# Designing a minibinder against dUTP diphosphatase

Target, dUTP diphosphatase: MTLQFLLDSQLKFQKRMGYDLDSMDLQERAKYIKEHMLWATDELHEMLHEVPFAKDWSSKYLKWGPEKLEIQNKLSKEEYIDFLHFAINVGLALGFRNEEEIISMYIAKNKVNYERQETGY

Starting binder: NKMTPEEILEEFMNDFFDFLLAVFEIFVKAGAGGDSDEVFEEFDRAKDDFLKDLERFLRKIEEAEDQ

This is the structural model for those sequences.
């Protein structure tokens, strides 16, 4: 299972749902990106609510029983997967069709981040 | 002179990666025992900054289409 499989699977699913991302014009793609980005940020917000905040391990986790922590962890993973679906959809609408395109941009962004950390010495 | 659609899409993708990195750091702070009020304020600021990037992207797409 690869990132390419996720890209291909979501492209096919979106076509089945009535969104042919290969035939959208620029304005349609921009609208699609806006909607899926808003949904993605909502999922991130929901996911953050479900993280067991542990100021330190002795105070926050002791207030939650083991069963509640397990339920919150499961809910957090579900929201993460919902976010991932929307993020992949945005990538498709941006024009990504192969994992090499994404990997190349990711590597370039990591290089910039390393350079910023070095200048902060 | 207007950016090409490819340049506009690439700029937005960079802004999206910046947002994802900010969110990742916020989640790291949350899991490391950060104060929940501070973590949510940081998330709201990151989201607001990203929504400005999203508005700029949409405006540039509309400008490119008017050509």
């Amino acid at each position: 299972m690869t990132l390419q499989f996720l890209l291909d699977s979501q492209l096919k699913f979106q076509k089945r749902m009535g969104y042919d991302l290969d035939s959208m014009d620029l304005q349609e793609r921009a609208k699609y990106i806006k909607e899926h980005m808003l949904w993605a940020t909502d999922e991130l917000h929901e996911m953050l609510h479900e993280v067991p905040f542990a100021k330190d391990w002795s105070s926050k986790y002791l207030k939650w029983g083991p069963e509640k922590l397990e339920i919150q962890n499961k809910l957090s993973k579900e929201e993460y997967i919902d976010f991932l679906h929307f993020a992949i959809n945005v990538g498709l609408a941006l024009g990504f069709r192969n994992e090499e395109e994404i990997i190349s941009m990711y590597i370039a962004k990591n290089k910039v981040n390393y350079e910023r950390q070095e200048t902060g010495y | 002179n207007k950016m090409t659609p490819e340049e506009i899409l690439e700029e937005f993708m960079n802004d999206f990666f910046d947002f994802l990195l900010a969110v990742f750091e916020i989640f790291v702070k949350a899991g490391a025992g950060g104060d929940s009020d501070e973590v949510f304020e940081e998330f709201d600021r990151a989201k607001d900054d990203f929504l400005k990037d999203l508005e700029r992207f949409l405006r540039k797409i509309e400008e490119a289409e008017d050509q």

Every structure and binding effect described here is computed rather than measured.

1. Binder Phe12 rests against target Ile33 and Met37, binder Leu20 against target Phe83, and binder Val23 against target Leu44. What happens with p.Phe12Ile, p.Leu20Glu and p.Val23Phe together? Prediction: The candidate scores below the start, which remains the working design. No reliable bound arrangement emerges. Placing a charge beside Phe83 may be costly, but the three effects cannot be separated.

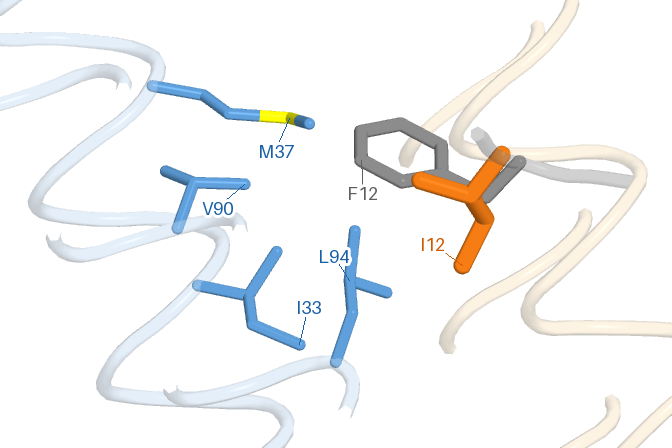
Binder p.Phe12Ile, with the old side chain gray, the new one orange, and target Ile33, Met37, Val90 and Leu94 blue. Throughout, dashed lines are the polar contacts of just the one model drawn; the description keeps to bonds found in a majority of the models.

2. Binder Ala30 touches target Phe53, while binder Phe40 covers target His45, Leu48, His49 and Phe53. How do p.Ala30Met and p.Phe40Gln fare? Prediction: Computed binding goes down, and the binder's placement is uncertain. Polar glutamine may be a poor replacement for a ring among these side chains, though the methionine could also contribute.

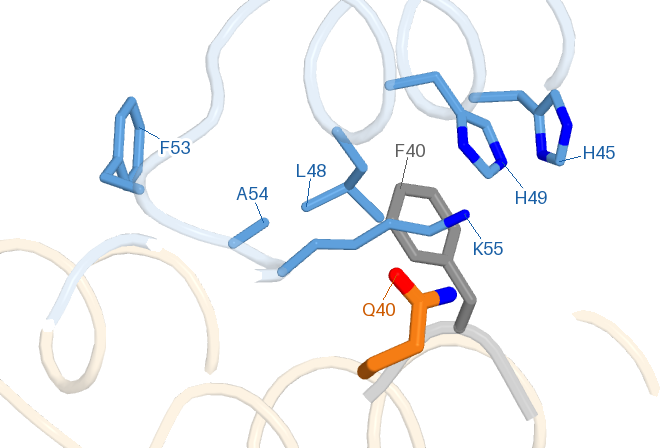
Binder p.Phe40Gln with target His45, Leu48, His49 and Phe53.

3. Binder Phe27, in the first helix, lies against target Met47, Leu48 and Val51. What does p.Phe27Ala do? Prediction: The modelled interaction gets much weaker, and no dependable complex forms. In this setting, trimming the ring to a methyl group probably leaves a hydrophobic patch uncovered.

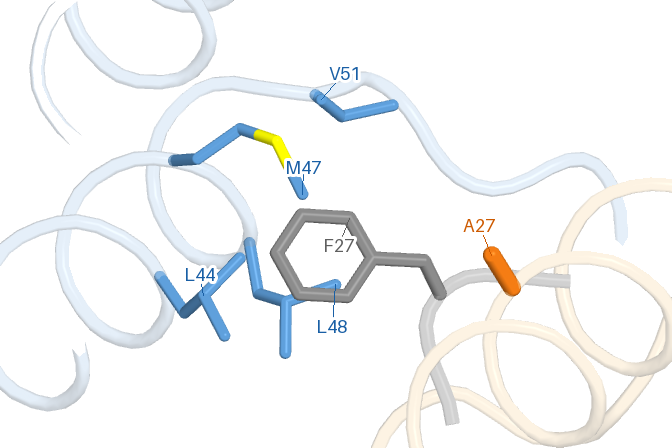
Binder p.Phe27Ala with target Leu44, Met47, Leu48 and Val51.

4. From the second helix, binder Phe43 meets target Leu44, His45 and Leu48. What follows from p.Phe43Gln? Prediction: The candidate scores far below the working design. Its contacts cannot be assigned with confidence, but an amide likely suits the two leucines much less than an aromatic ring does.

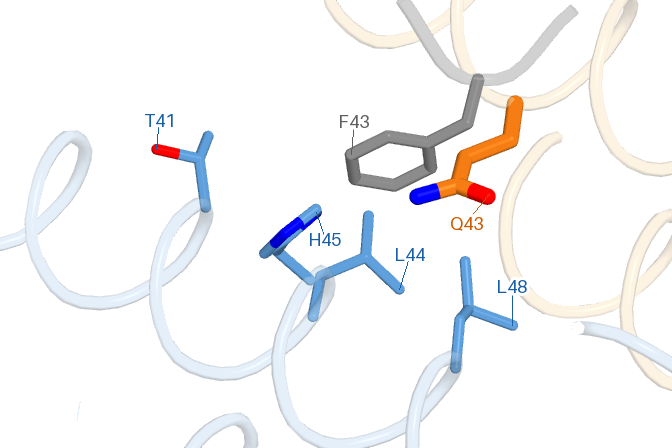
Binder p.Phe43Gln beside target Thr41, Leu44, His45 and Leu48.

5. Binder Pro5 and Leu9 touch target Leu26 and Leu94 respectively, and binder Asp18 forms a salt bridge with target Lys109. What comes of p.Pro5Phe, p.Leu9Gln and p.Asp18Trp? Prediction: Computed binding goes down sharply, leaving no trustworthy pose. Loss of the charge pair, poorer nonpolar packing and added bulk are all possible causes.

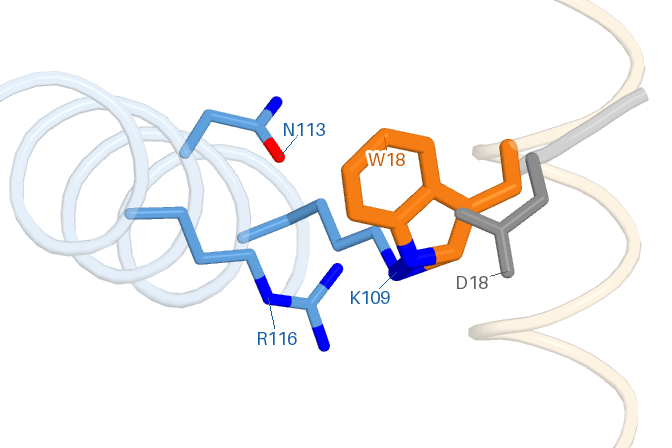
Binder p.Asp18Trp with target Lys109, Asn113 and Arg116.

6. Binder Phe27 contacts target Met47, Leu48 and Val51, and binder Ser36 contacts target Phe53. How does the design respond to p.Phe27Tyr with p.Ser36Phe? Prediction: The modelled interaction gets weaker, and its geometry is unclear. The hydroxyl may sit poorly on a nonpolar patch, or the ring at 36 may crowd its neighbours.

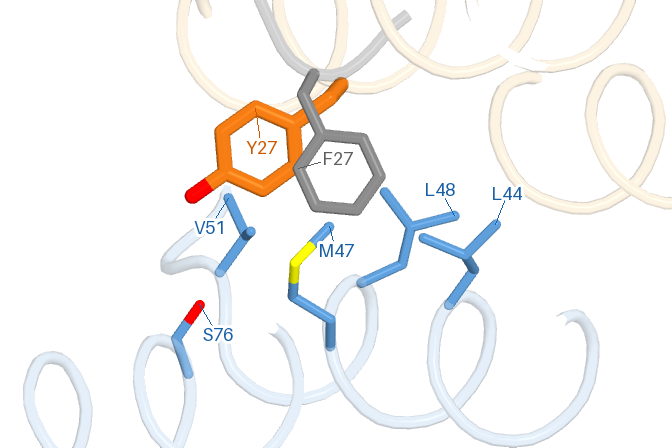
Binder p.Phe27Tyr among target Leu44, Met47, Leu48, Val51 and Ser76.

7. Binder Phe19 leans on target Thr41 and Leu44. What is the effect of adding a hydroxyl through p.Phe19Tyr? Prediction: This candidate scores below the working design and cannot be placed reliably. Perhaps the site offers the hydroxyl too little room or no hydrogen-bond partner.

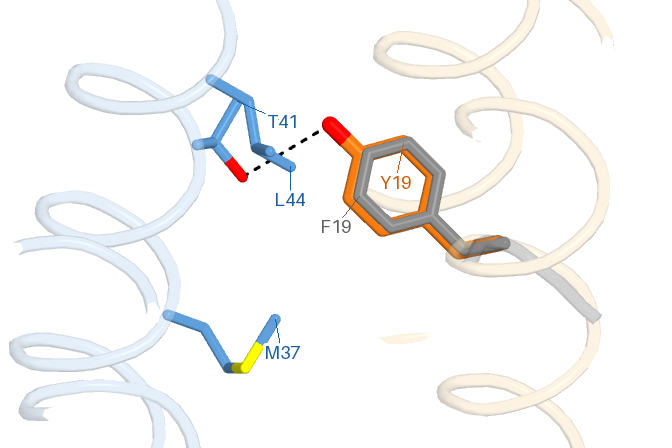
Binder p.Phe19Tyr with target Met37, Thr41 and Leu44.

8. Binder Phe40 sits among target His45, Leu48, His49 and Phe53, and binder Phe57 meets target Ala30 and Ile33. What do p.Phe40Met and p.Phe57Ile bring? Prediction: Computed binding goes down steeply, with no convincing complex. Both replacements are hydrophobic, which suggests that ring size or shape matters at one or both sites.

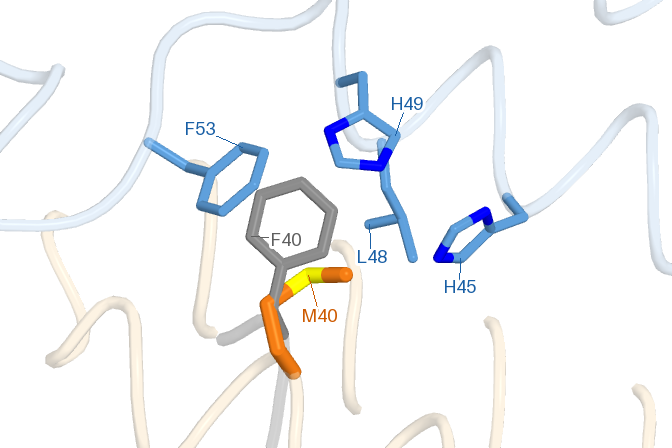
Binder p.Phe40Met with target His45, Leu48, His49 and Phe53.

9. Binder Met13, in the first helix, reaches target Leu94, Phe96 and Met105. What happens with p.Met13Ala? Prediction: Computed binding goes up, and this becomes the working design. Alanine still touches target Phe96 and Met105, while binder Phe12 gains contact with target Leu94. The shorter side chain may let the helix settle more comfortably.

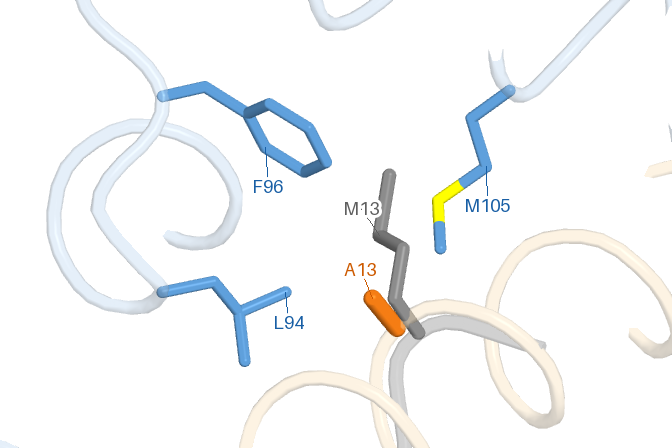
Binder p.Met13Ala facing target Leu94, Phe96 and Met105.

10. Binder Leu21 lies along target Lys109. How does p.Leu21Ile compare? Prediction: Computed binding is about unchanged, so leucine stays. Isoleucine only grazes target Lys109 and Asn113, suggesting that the exact fit here matters little.

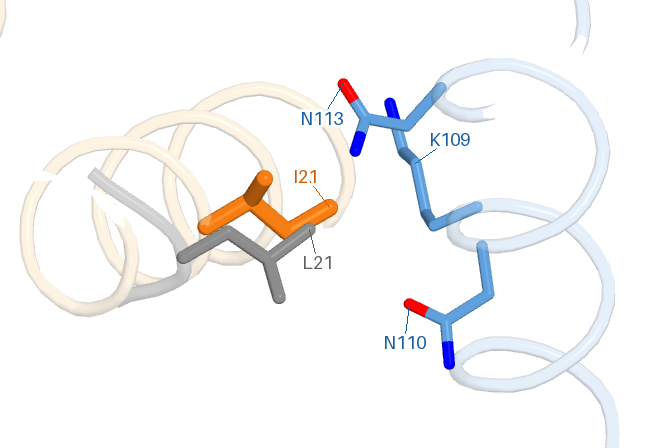
Binder p.Leu21Ile with target Lys109, Asn110 and Asn113.

11. Binder Phe27 now touches target Met47 and Leu48, and binder Leu58 touches target Ala30 and Lys34. What results from p.Phe27Ala with p.Leu58Val? Prediction: The modelled interaction gets weaker, and both are discarded. Binder Ala27 has no steady partner, and Val58 retains only target Lys34. Binder Val39 loses target Leu48, although binder Lys47 gains target Thr41. Thinner hydrophobic coverage is a likely cause.

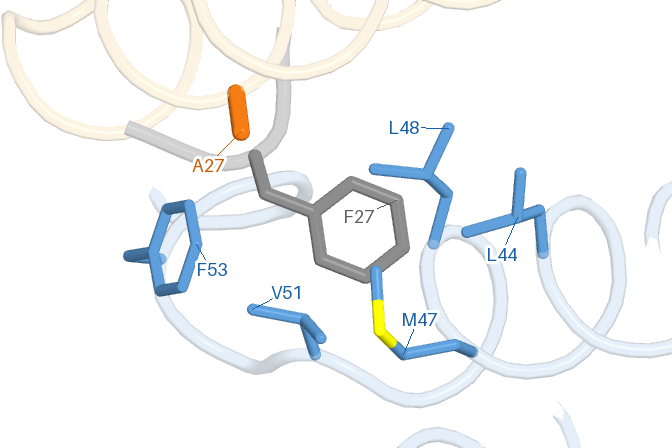
Binder p.Phe27Ala with target Leu44, Met47, Leu48, Val51 and Phe53.

12. Near the binder's C-terminus, Glu65 both rests on and hydrogen-bonds to target Gln27. What does p.Glu65Ser do? Prediction: The candidate scores about level with the working design and is not kept. Serine makes both interactions too, so the negative charge seems dispensable.

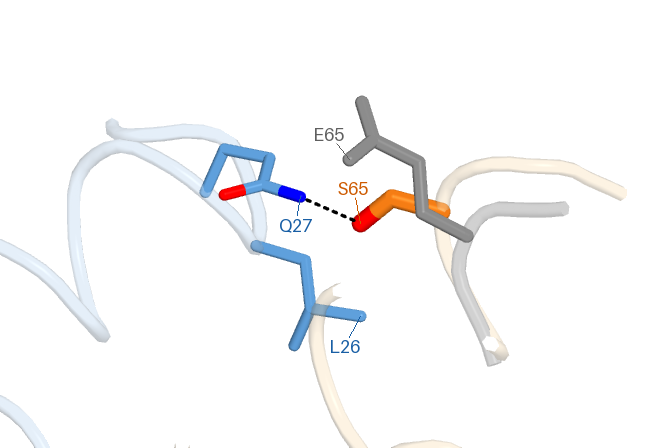
Binder p.Glu65Ser beside target Leu26 and Gln27.

13. Binder Phe16 nestles against target Met37, Ala87 and Val90, while binder Asp18 pairs with target Lys109. How do p.Phe16Trp and p.Asp18Glu fare? Prediction: The modelled interaction gets far weaker, with no reliable placement. Glutamate preserves the charge, so crowding by tryptophan is plausible, but neither substitution is tested alone.

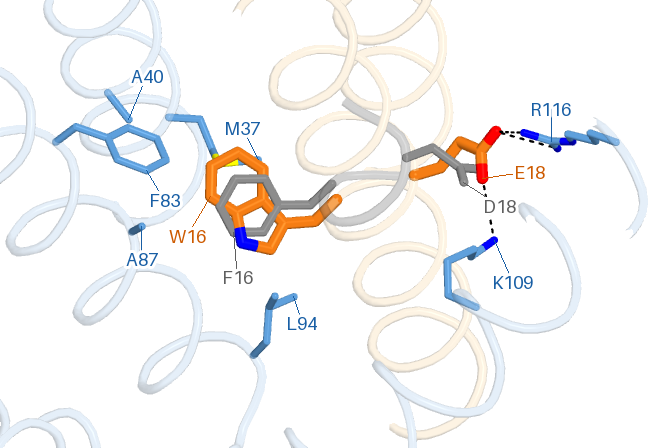
Binder p.Phe16Trp and p.Asp18Glu with target residues including Met37, Phe83, Ala87 and Lys109.

14. Binder Gly31 has no steady contact, Ile61 touches target Leu26 and Ala30, and binder Glu65 hydrogen-bonds to target Gln27. What follows from p.Gly31Phe, p.Ile61Val and p.Glu65Ala? Prediction: The candidate scores above the working design and replaces it. Binder Phe31 reaches target Val51. Binder Val61 keeps the old partners and adds packing and a backbone hydrogen bond with target Gln27, which binder Ala65 still touches. Binder Phe16, Phe17 and Phe19 gain target Leu94, Ile102 and Met37 respectively, while binder Phe12 loses Met37. Broader packing may explain the gain, though no single substitution can be credited.

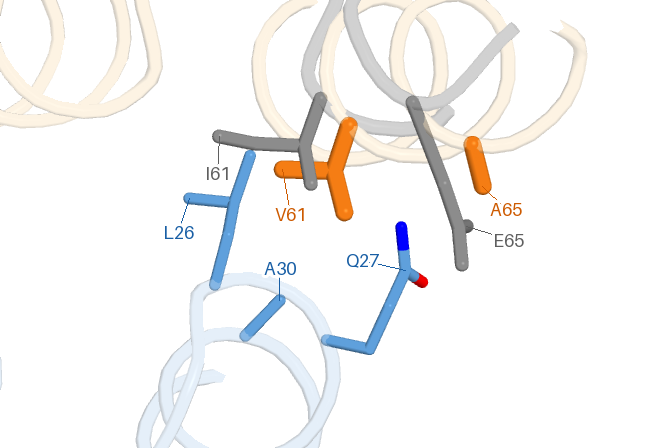
Binder p.Ile61Val and p.Glu65Ala with target Leu26, Gln27 and Ala30.

15. Binder Phe43 still meets target Leu44, His45 and Leu48. What is the effect of p.Phe43Tyr? Prediction: Computed binding holds roughly steady, and phenylalanine stays. Tyrosine keeps both leucines, loses His45 and hydrogen-bonds to the backbone of target Thr41. Binder Val23 and Lys47 gain target Phe83 and Thr41 respectively. Set beside the glutamine result, this suggests that the ring is what counts.

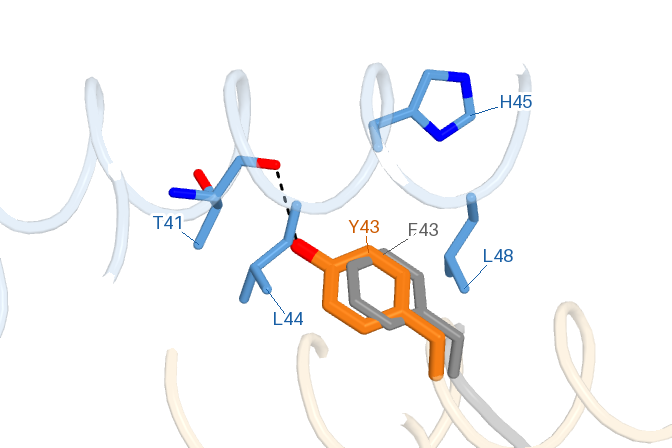
Binder p.Phe43Tyr beside target Thr41, Leu44, His45 and Leu48.

16. Binder Phe27 now contacts target Leu44, Met47 and Leu48, and binder Phe50 contacts target Met37. What comes of p.Phe27Ala with p.Phe50Ile? Prediction: The modelled interaction gets stronger, and both enter the working design. Binder Ala27 touches target Tyr80, and binder Ile50 keeps target Met37. Binder Phe12, Ala13 and Phe19 gain target Met37, Leu94 and Phe83 respectively. Phe19 gives up target Thr41 and Leu44, and binder Phe40 loses target His45. Binder Phe31, absent from the earlier Ala27 candidates, now spans target Met47, Val51, Ser76 and Lys77. It may stand in for the missing ring, although the contribution of Ile50 is not isolated.

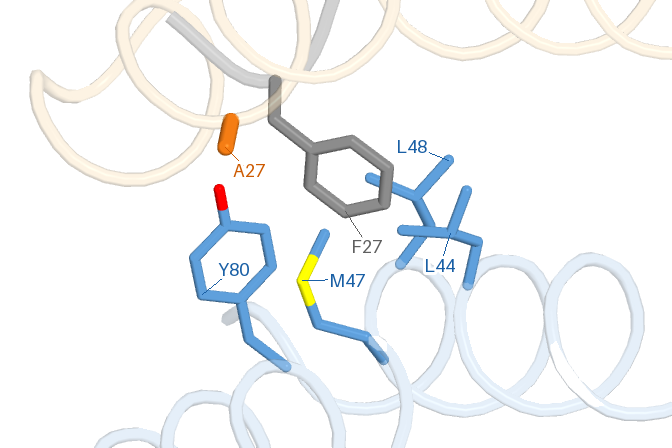
Binder p.Phe27Ala with target Leu44, Met47, Leu48 and Tyr80.

17. Binder Leu21 now lies against target Tyr106 as well as Lys109. How does p.Leu21Ile compare in this setting? Prediction: It scores about the same and is not adopted. Isoleucine touches the same residues, so either shape appears acceptable.

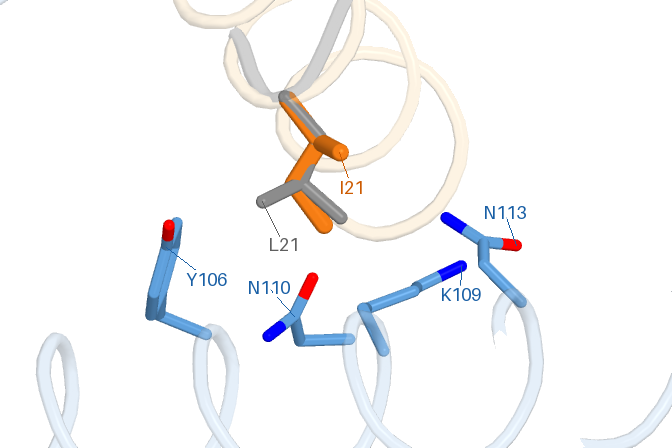
Binder p.Leu21Ile with target Tyr106, Lys109, Asn110 and Asn113.

The best design overall is candidate 16, which carries p.Met13Ala, p.Phe27Ala, p.Gly31Phe, p.Phe50Ile, p.Ile61Val and p.Glu65Ala. It scores far above the start, and its interface is predicted with confidence.

Final binder: NKMTPEEILEEFANDFFDFLLAVFEIAVKAFAGGDSDEVFEEFDRAKDDILKDLERFLRKVEEAADQ

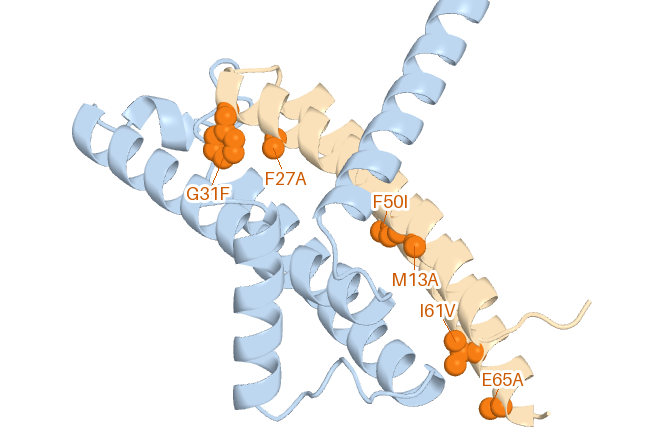
The final complex, with the target pale blue, the binder pale orange and side chains that differ from the start as orange spheres.

The predictions favor two helices that present a broad hydrophobic face to this target. On the first, binder Phe12, Phe16 and Phe19 gather around target Met37, binder Phe17 reaches target Phe96, Ile102 and Met105, and binder Phe31 covers target Met47 and Val51. On the second, binder Phe40 and Phe43 supply rings around target Leu48, and binder Phe57 meets target Ala30 and Ile33. Binder Asp18 and Asp35 form salt bridges with target Lys109 and Lys55 respectively, though neither is tested alone.

Some binder positions do well with less bulk. Alanine is favored over methionine at 13, and Val61 and Ala65 are favored as part of a set with Phe31. Alanine at 27 is favored only alongside Ile50 in a design already carrying that set. Isoleucine at 21, tyrosine at 43 and serine at 65 make little computed difference.

The predictions argue against glutamine at 43, tyrosine at 19, and removing the ring at 27 with no other ring to cover its patch. Less certainly, because these substitutions come in combinations, they discourage replacing Phe40 or Phe57, enlarging Phe16, and putting polar side chains at binder positions 9 and 20.